Side-chain edits to a minibinder against Nitrospinota shikimate kinase

A helical proline, followed closely by an aspartate and a glutamate, is the most distinctive residue of this site on shikimate kinase from Nitrospinota. A second, largely nonpolar helical stretch completes the surface. All structures and binding outcomes described here are computed, and none comes from an experiment.

Target sequence, possibly one domain of the protein: MNIVLMGYRGTGKSVVGKILSKQLKRPLFSIDRMIMEDAGCDISDIVEQCGWPRFREMEADVVSRVAVRDGCIIDCGGGVVLNPDNVELLKRNGKVVLLDASLEVILERLQRGRDRPPLTEGLSFEEEQKKVYEERAPLYSAVADMVCDTSRARPGQTVQQIIERMHNYGWI

Starting binder, 79 residues: MSKKEKKLKELLEELQIYIKALMGWIQNDPEIKEKYELFKKGKASKEDLKELVKYLEKLAPLFNKPFIDLIKELKKVLE

This is the structural model for those sequences.
């Protein structure tokens, strides 16, 4: 059975995935990393040159390749959930763990490490992130098998919660 | 308003929270897209709601238990 990590950017998902992989001795597959490897360039370059629809096609292709595996940790990019075919494939042999945080915490984490949006088409960086978060949060809430709040937990604490609950449910 | 009608209203309000996010999933099915648009506008008949709920029930493997339970409860109340 796979452990499928979902969540909005800034929830600590990548760090949690790395710690889970180390502690459970399970391979970690990052969907976004595999897309960049396939394309030979960064996601921003893919989107700029080919657009979001092409990126979503590449994303779905990578999901189809990793979802057939067993005993893996799958780190999903924030948009994987937007395609129900991705969700179907990942749930066949996996449990979805949503890593969530308050919007305030997410915004704080994102601003520390990133540029502000250069385009000024009616929305600030914060307004755009809020809009995307609010559009996706109900979908995550409808599909997640487990929810872990990372707002006030260190990554090691989050990992411990996931492992304990997975064992208690008999998923691992 | 009857107890059944009050219950239906509560369940539809809860569904409304999720249906906006599910719009991307729904819009690939033209038969259901029309029922969804009627629901969003508050113009869906009881039969339109039954068809929407039946469609969402087919997607049950994609959802978690709380959402599946919402769909099942809607189905019962609409019968």
């Amino acid at each position: 059975m796979n452990i499928v990590l979902m969540g909005y950017r800034g929830t600590g998902k990548s760090v949690v995935g790395k710690i889970l992989s180390k502690q459970l001795k399970r391979p970690l597959f990052s969907i976004d990393r595999m897309i960049m490897e396939d394309a030979g360039c960064d996601i921003s370059d893919i989107v700029e040159q080919c657009g979001w629809p092409r990126f979503r096609e590449m994303e779905a292709d990578v999901v189809s390749r990793v979802a057939v595996r067993d005993g893996c940790i799958i780190d999903c990019g924030g948009g994987v959930v937007l395609n129900p075919d991705n969700v179907e494939l990942l749930k066949r042999n996996g449990k979805v763990v949503l890593l969530d945080a308050s919007l305030e915490v997410i915004l704080e984490r994102l601003q520390r490490g990133r540029d502000r949006p250069p385009l000024t088409e009616g929305l600030s960086f914060e307004e755009e992130q809020k809009k995307v978060y609010e559009e996706r949060a109900p979908l995550y809430s409808a599909v997640a098998d487990m929810v872990c709040d990372t707002s006030r937990a260190r990554p090691g604490q989050t990992v411990q919660q996931i492992i304990e609950r997975m064992h208690n449910y008999g998923w691992i | 308003m009857s107890k059944k009608e009050k219950k239906l209203k509560e369940l539809l309000e809860e569904l409304q929270i999720y249906i906006k996010a599910l719009m991307g999933w729904i819009q690939n099915d033209p038969e259901i897209k029309e029922k969804y648009e009627l629901f969003k506008k508050g113009k869906a008949s009881k039969e339109d709601l039954k068809e929407l709920v039946k469609y969402l029930e087919k997607l049950a493997p994609l959802f978690n238990k709380p959402f599946i339970d919402l769909i099942k409860e809607l189905k019962k109340v609409l019968e």

The binder's first helix places Tyr18, Ala21 and Leu22 against the target stretch from Pro138 to Ala142, while Trp25 reaches both target helices. Leu62, on the binder's third helix, meets target Pro84, Val87 and Glu88, and the binder's Phe63, Asn64 and Phe67 gather around target Ala142. Each candidate is made from, and compared with, the best design so far, called the incumbent. Edited positions always belong to the binder.

(1) Ala21Met with Trp25Glu is strongly disfavored by the calculation, and the binder cannot be placed reliably. In the starting design, Ala21 rests against target Pro138 and Leu139. Trp25 covers target Pro84, Val87, Leu139 and Val143 and hydrogen-bonds to the backbone of Val81 and Leu82. Burying a carboxylate on this nonpolar patch is probably costly, and methionine may crowd position 21.

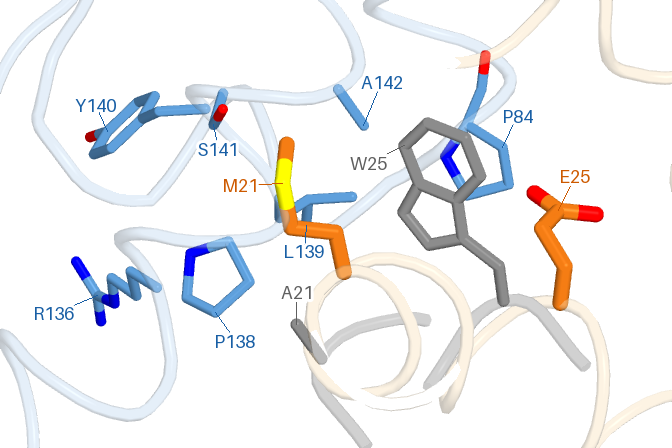
Trp25Glu and Ala21Met laid onto the earlier pose near target Pro84, Pro138 and Leu139, with old side chains gray, new ones orange and target residues blue. The close-ups each come from a single predicted structure, whose polar contacts are dashed; some don't hold up in repeat predictions, and the text doesn't count them.

(2) With Trp25Phe and Tyr55Phe, predicted binding is improved, and this candidate becomes the incumbent. Phe25 gives up the indole's hydrogen bonding but lies against target Leu82, Pro84, Leu139 and Val143. Phe55 reaches target Pro84, where tyrosine had no lasting contact. Elsewhere, binder Lys58 gains a salt bridge to Asp85, Lys20 meets Pro138 and Asn28 meets Leu82, while Ala21 leaves Leu139 and Phe67 leaves Ala142. Purely nonpolar rings may seat better here, though the edits cannot be credited separately.

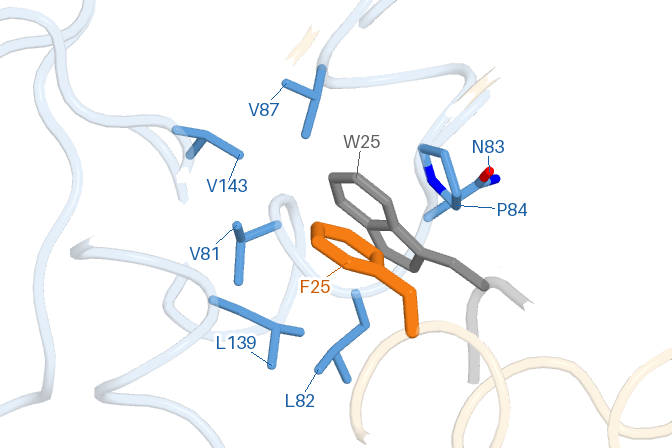
Trp25Phe among target Leu82, Pro84, Leu139 and Val143.

(3) Ile17Glu and Lys20Arg give a far poorer predicted binder, with no dependable placement. Both original side chains touch target Pro138 in the incumbent. A proline ring offers nothing to pair with a carboxylate or guanidinium, so the loss of aliphatic contact is a possible cause.

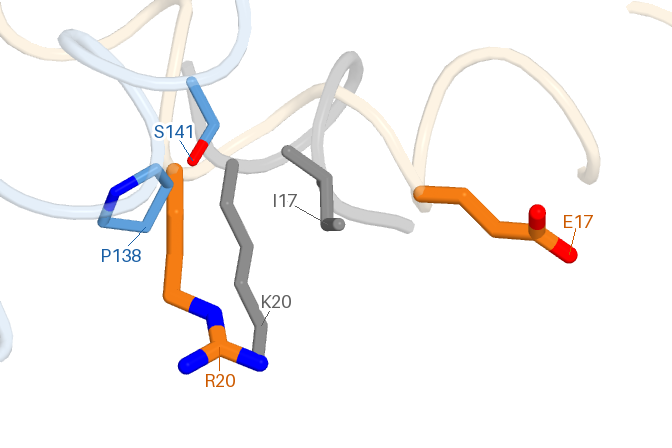
Lys20Arg and Ile17Glu beside target Pro138 and Ser141.

(4) Asn28Ile with Phe55Leu makes the modelled interaction weaker. Ile28 does not retain the contact with target Leu82, and Leu55 no longer holds Pro84. Binder Ile26 picks up Leu82, including a backbone hydrogen bond, and Phe63 reaches Val143. However, the binder's Ile17 loses Pro138, Phe25 loses Val143, and the Lys58 bridge to Asp85 breaks. The interface appears to shift without recovering what it loses.

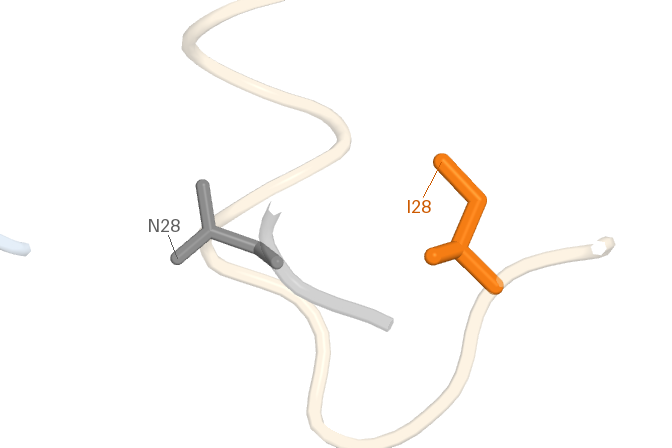
Asn28Ile, with the old binder laid onto the new pose and no target residue near enough to draw.

(5) For Asn28His and Pro61Gly, predicted affinity is higher, and both edits are carried into a new incumbent. His28 touches target Leu82, as asparagine did, and neither residue at position 61 makes steady contact with the target. Binder Lys58 adds a salt bridge to target Glu88. Removing a proline from the third helix may let Lys58 settle better, or the imidazole may cover Leu82 more fully.

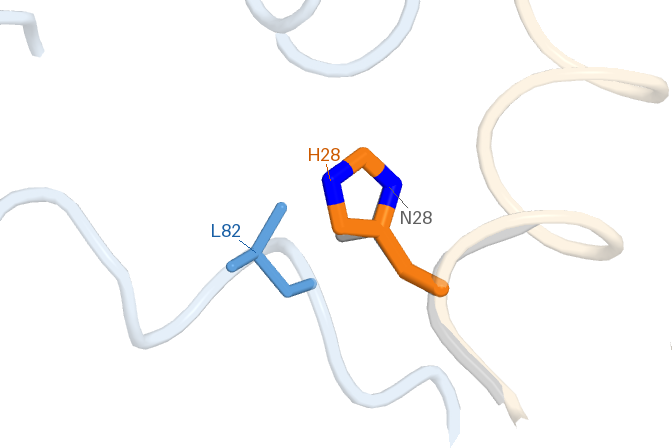
Asn28His next to target Leu82.

(6) Predicted binding is sharply reduced by His28Ser with Phe55Asn. Ser28 exchanges the ring's contact with target Leu82 for a hydrogen bond to its backbone. Asn55 falls away from target Pro84, as does binder Lys58. The new hydrogen bond seemingly cannot offset the lost nonpolar cover, and, as in candidate 4, a smaller residue at position 55 fails to hold the proline.

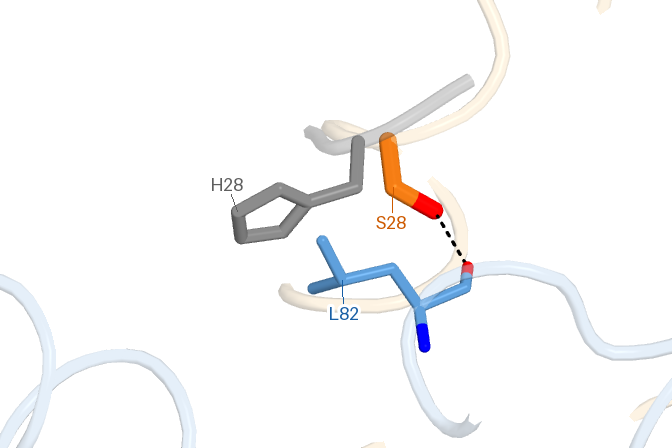
His28Ser next to target Leu82.

(7) The pair Lys20Trp and Phe63Leu yields a much weaker modelled interaction. Trp20 still meets target Pro138, and Leu63 still meets Ala142. Binder Asn64 stops nestling against Ala142, which hints at a disturbed loop, but so small a change in contacts does not explain the size of the drop.

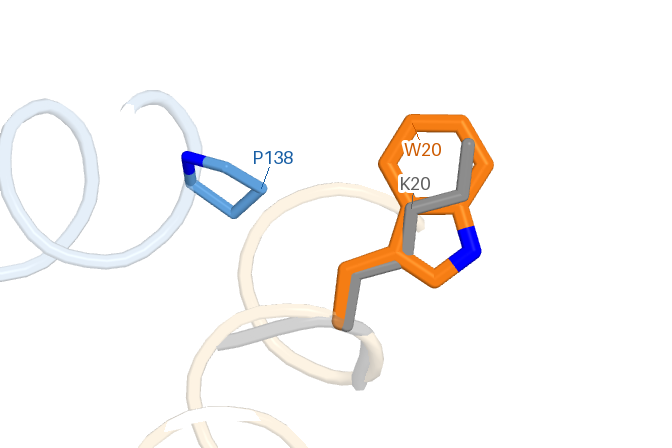
Lys20Trp beside target Pro138.

(8) Leu22Arg with Phe25Trp is heavily disfavored by the calculation, and the binding position becomes uncertain. In the incumbent, Leu22 has no persistent target contact, while Phe25 sits among target Val81, Pro84, Leu139 and Val143. Tryptophan was accommodated in the starting design, so suspicion falls partly on Arg22, which puts a charge beside the binder's nonpolar contact face.

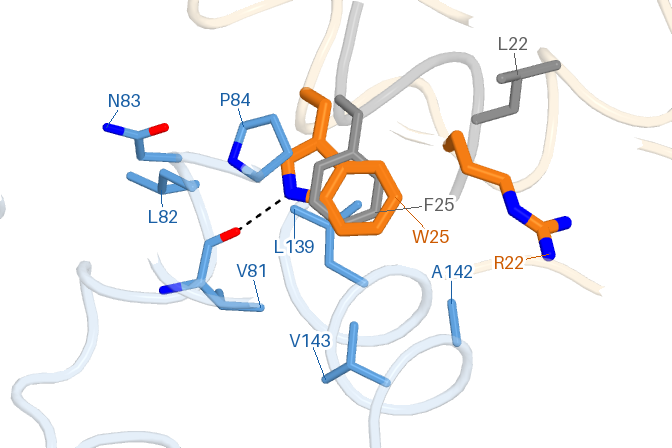
Phe25Trp and Leu22Arg near target Val81, Pro84, Leu139 and Val143.

(9) With Ala21Leu and Phe63Tyr, predicted affinity is far lower and no trustworthy complex emerges. Ala21 ordinarily lies against target Pro138, and Phe63 against Ala142. Leucine may need more room than the gap between the helices allows, and the tyrosine hydroxyl may lack a partner.

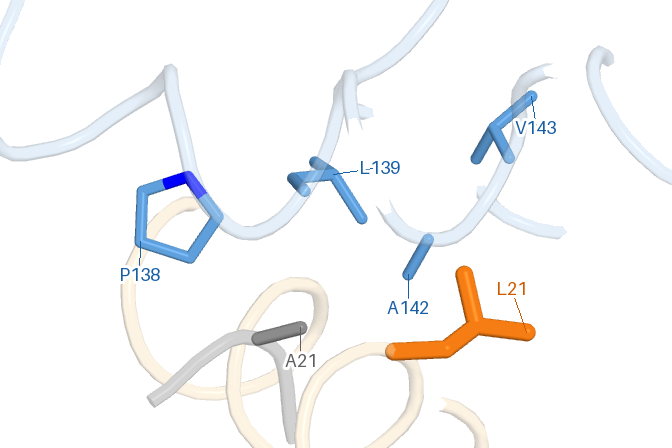
Ala21Leu facing target Pro138, Leu139, Ala142 and Val143.

(10) Leu62Asp and Asn64Leu reduce predicted binding severely, leaving the arrangement unresolved. Leu62 normally contacts target Pro84, Val87 and Glu88, so aspartate would remove nonpolar surface and bring like charges together. Asn64 hydrogen-bonds to the target backbone at Ser141, Ala142 and Ala144, which a leucine side chain cannot do. Either edit could account for the result.

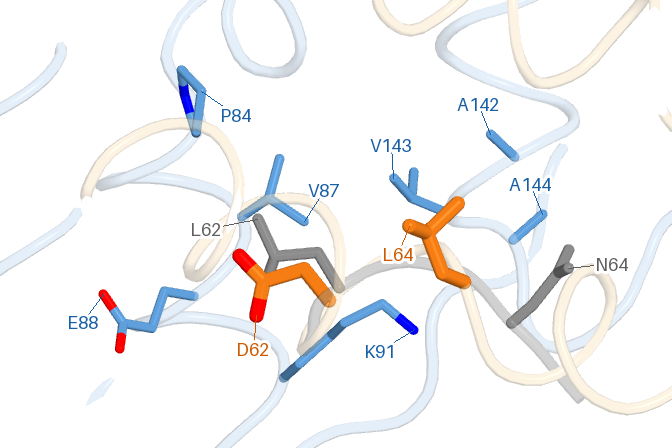
Leu62Asp and Asn64Leu laid onto the earlier pose near target Pro84, Val87, Glu88, Ala142 and Ala144.

(11) Phe25Met with Lys58Leu is a much poorer predicted binder. Met25 keeps target Pro84 and Leu139 but loses Val81 and Val143. Leu58 touches Pro84 and Glu88 without lysine's salt bridges to Asp85 and Glu88, and binder Ala21 regains Leu139. A flexible chain may fill the patch less well than a ring, although the lost charge could also contribute.

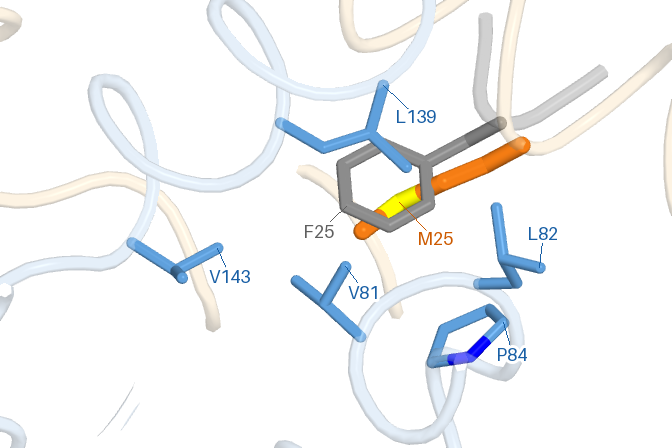
Phe25Met among target Val81, Pro84, Leu139 and Val143.

(12) The calculation strongly disfavors Ala21Lys with Phe63Tyr and finds no convincing placement. Lysine puts a long, charged chain where a methyl group meets target Pro138. Tyr63, replacing the ring against target Ala142, is shared with candidate 9, so neither result can be assigned to position 21 alone.

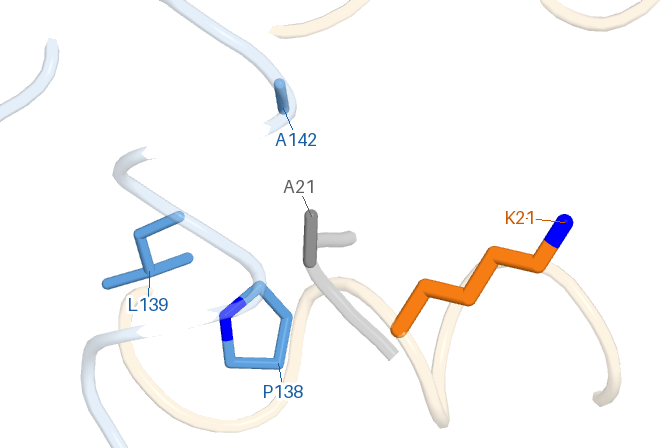
Ala21Lys facing target Pro138, Leu139 and Ala142.

(13) After Tyr18Phe and Phe25Ile, the modelled interaction is far weaker and its geometry doubtful. Tyr18 contacts target Ala142 in the incumbent, and phenylalanine removes only its hydroxyl. Isoleucine is the larger change: its short, branched shape may not span target Val81, Pro84, Leu139 and Val143 as the ring does.

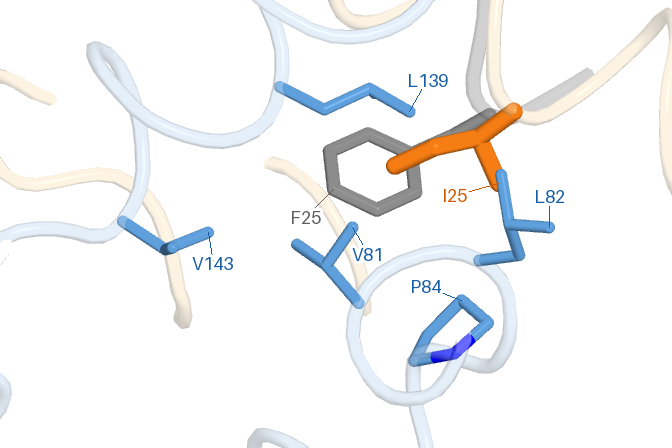
Phe25Ile among target Val81, Pro84, Leu139 and Val143.

(14) Ile17Arg with Asn64His lowers predicted affinity greatly. Ile17 by now only grazes target Pro138 and Ser141, and Arg17 merely brushes Pro138. His64 keeps the main-chain hydrogen bond with target Ala142 and touches Asp145, but loses asparagine's side-chain bonds to the backbone of Ser141, Ala142 and Ala144. Binder Tyr18 also leaves Ala142. The lost amide network is the likelier cause.

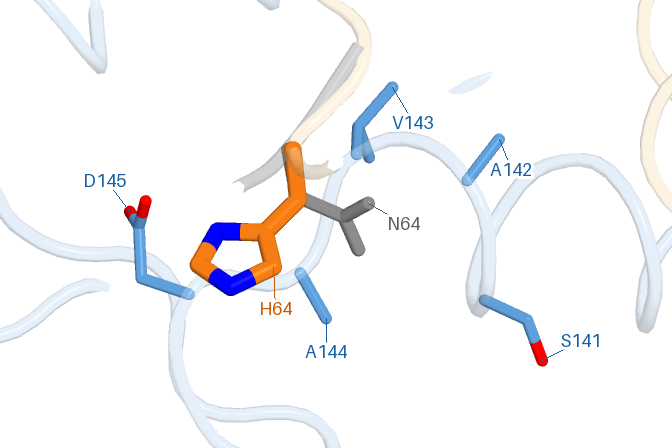
Asn64His near target Ser141, Ala142, Ala144 and Asp145.

(15) With Ile17Lys and Lys58Leu, predicted binding is essentially unchanged, and the incumbent stays. Lys17, like isoleucine, has only marginal contact with target Pro138. Leu58 lies against target Pro84, Asp85 and Glu88, and the backbone of binder Leu62 gains a hydrogen bond to target Lys91. The salt bridges therefore seem replaceable, which points to Phe25Met as the main liability in candidate 11.

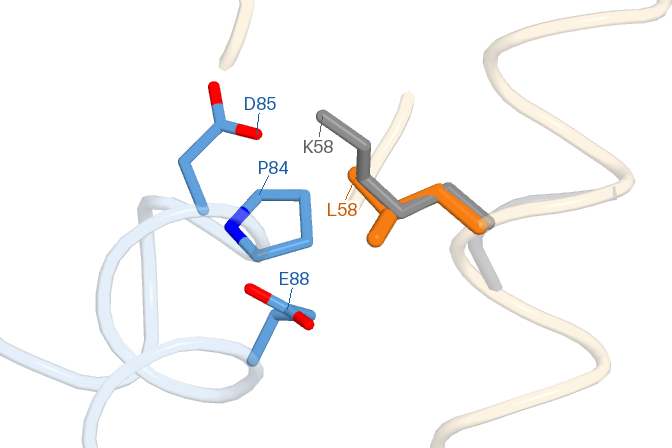
Lys58Leu beside target Pro84, Asp85 and Glu88.

(16) Lys58Phe and Leu62Lys produce a far poorer predicted binder that lacks a well-defined position. Phenylalanine cannot bridge to target Asp85 and Glu88, but neither could the leucine tolerated in candidate 15. Its bulk may matter, or Lys62 may bring charge onto target Pro84 and Val87, where leucine supplies nonpolar contact.

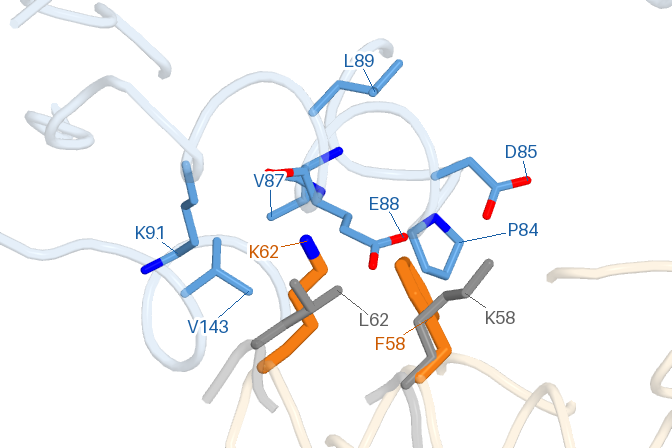
Leu62Lys and Lys58Phe laid onto the earlier pose near target Pro84, Asp85, Val87, Glu88 and Lys91.

(17) Ala21Tyr with Gly24Val greatly weakens the modelled interaction, and the complex is no longer reliably defined. Ala21 abuts target Pro138, and Gly24 just skims Leu139. Both edits add bulk to the same helical face, which probably holds the binder away from the target.

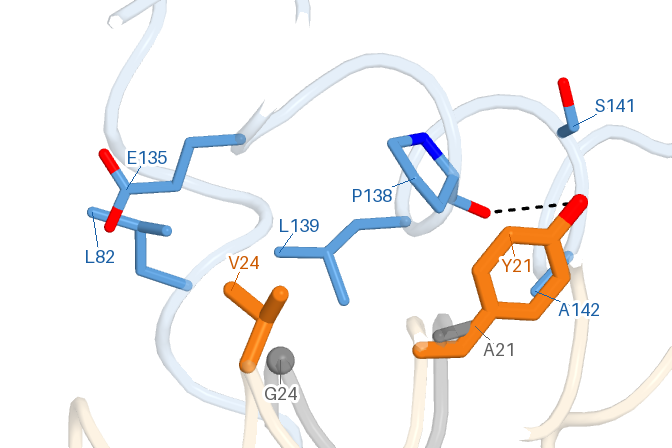
Ala21Tyr and Gly24Val near target Leu82, Pro138, Leu139 and Ala142.

(18) For Ala21Val and Asn64Thr, predicted binding is much reduced. Val21 keeps target Pro138 and adds Ala142, but binder Tyr18 loses Ala142 and Phe25 loses Val143. Thr64 retains the main-chain bond with Ala142 and a bond to the backbone of Ala144, yet reproduces only part of asparagine's network. Even valine may displace neighboring contacts, although the shorter residue at position 64 could be equally responsible.

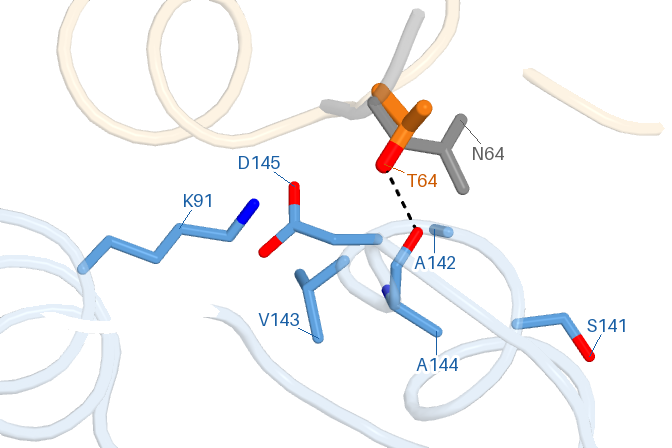
Asn64Thr near target Ser141, Ala142 and Ala144.

The best design overall is candidate 5, carrying Trp25Phe, Asn28His, Tyr55Phe and Pro61Gly. It is a far better predicted binder than the starting design, and its interface is modelled with confidence.

Final sequence: MSKKEKKLKELLEELQIYIKALMGFIQHDPEIKEKYELFKKGKASKEDLKELVKFLEKLAGLFNKPFIDLIKELKKVLE

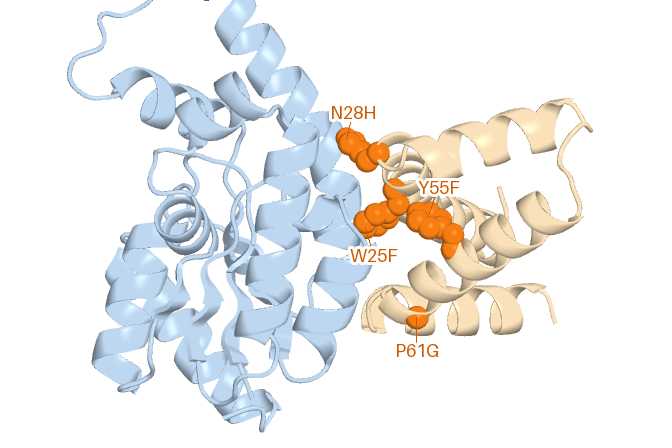
The whole final complex, with the target pale blue, the binder pale orange and side chains that differ from the start as orange spheres.

The predictions favor a binder that covers the nonpolar surface of both target helices, although paired edits make each single-position preference an inference. At binder position 25 they favor phenylalanine, spanning target Val81, Pro84, Leu139 and Val143. Target Pro84 is further enclosed by binder Phe55, Lys58, Leu59 and Leu62. An aromatic ring appears to suit position 55 and leucine position 62, with His28 covering nearby target Leu82. Lys58 pairs with target Asp85 and Glu88, but leucine can serve there alongside Lys17.

Against target Pro138 and Leu139, the predictions favor small residues, Ala21 and Gly24, flanked by Lys20. Around target Ala142 they favor the rings of Tyr18 and Phe63, together with Asn64, whose amide bonds to the target backbone from Ser141 to Ala144. The changes to avoid are added bulk at position 21, nonaromatic residues at 25 or 55, charge at 62 and any replacement that breaks the Asn64 network.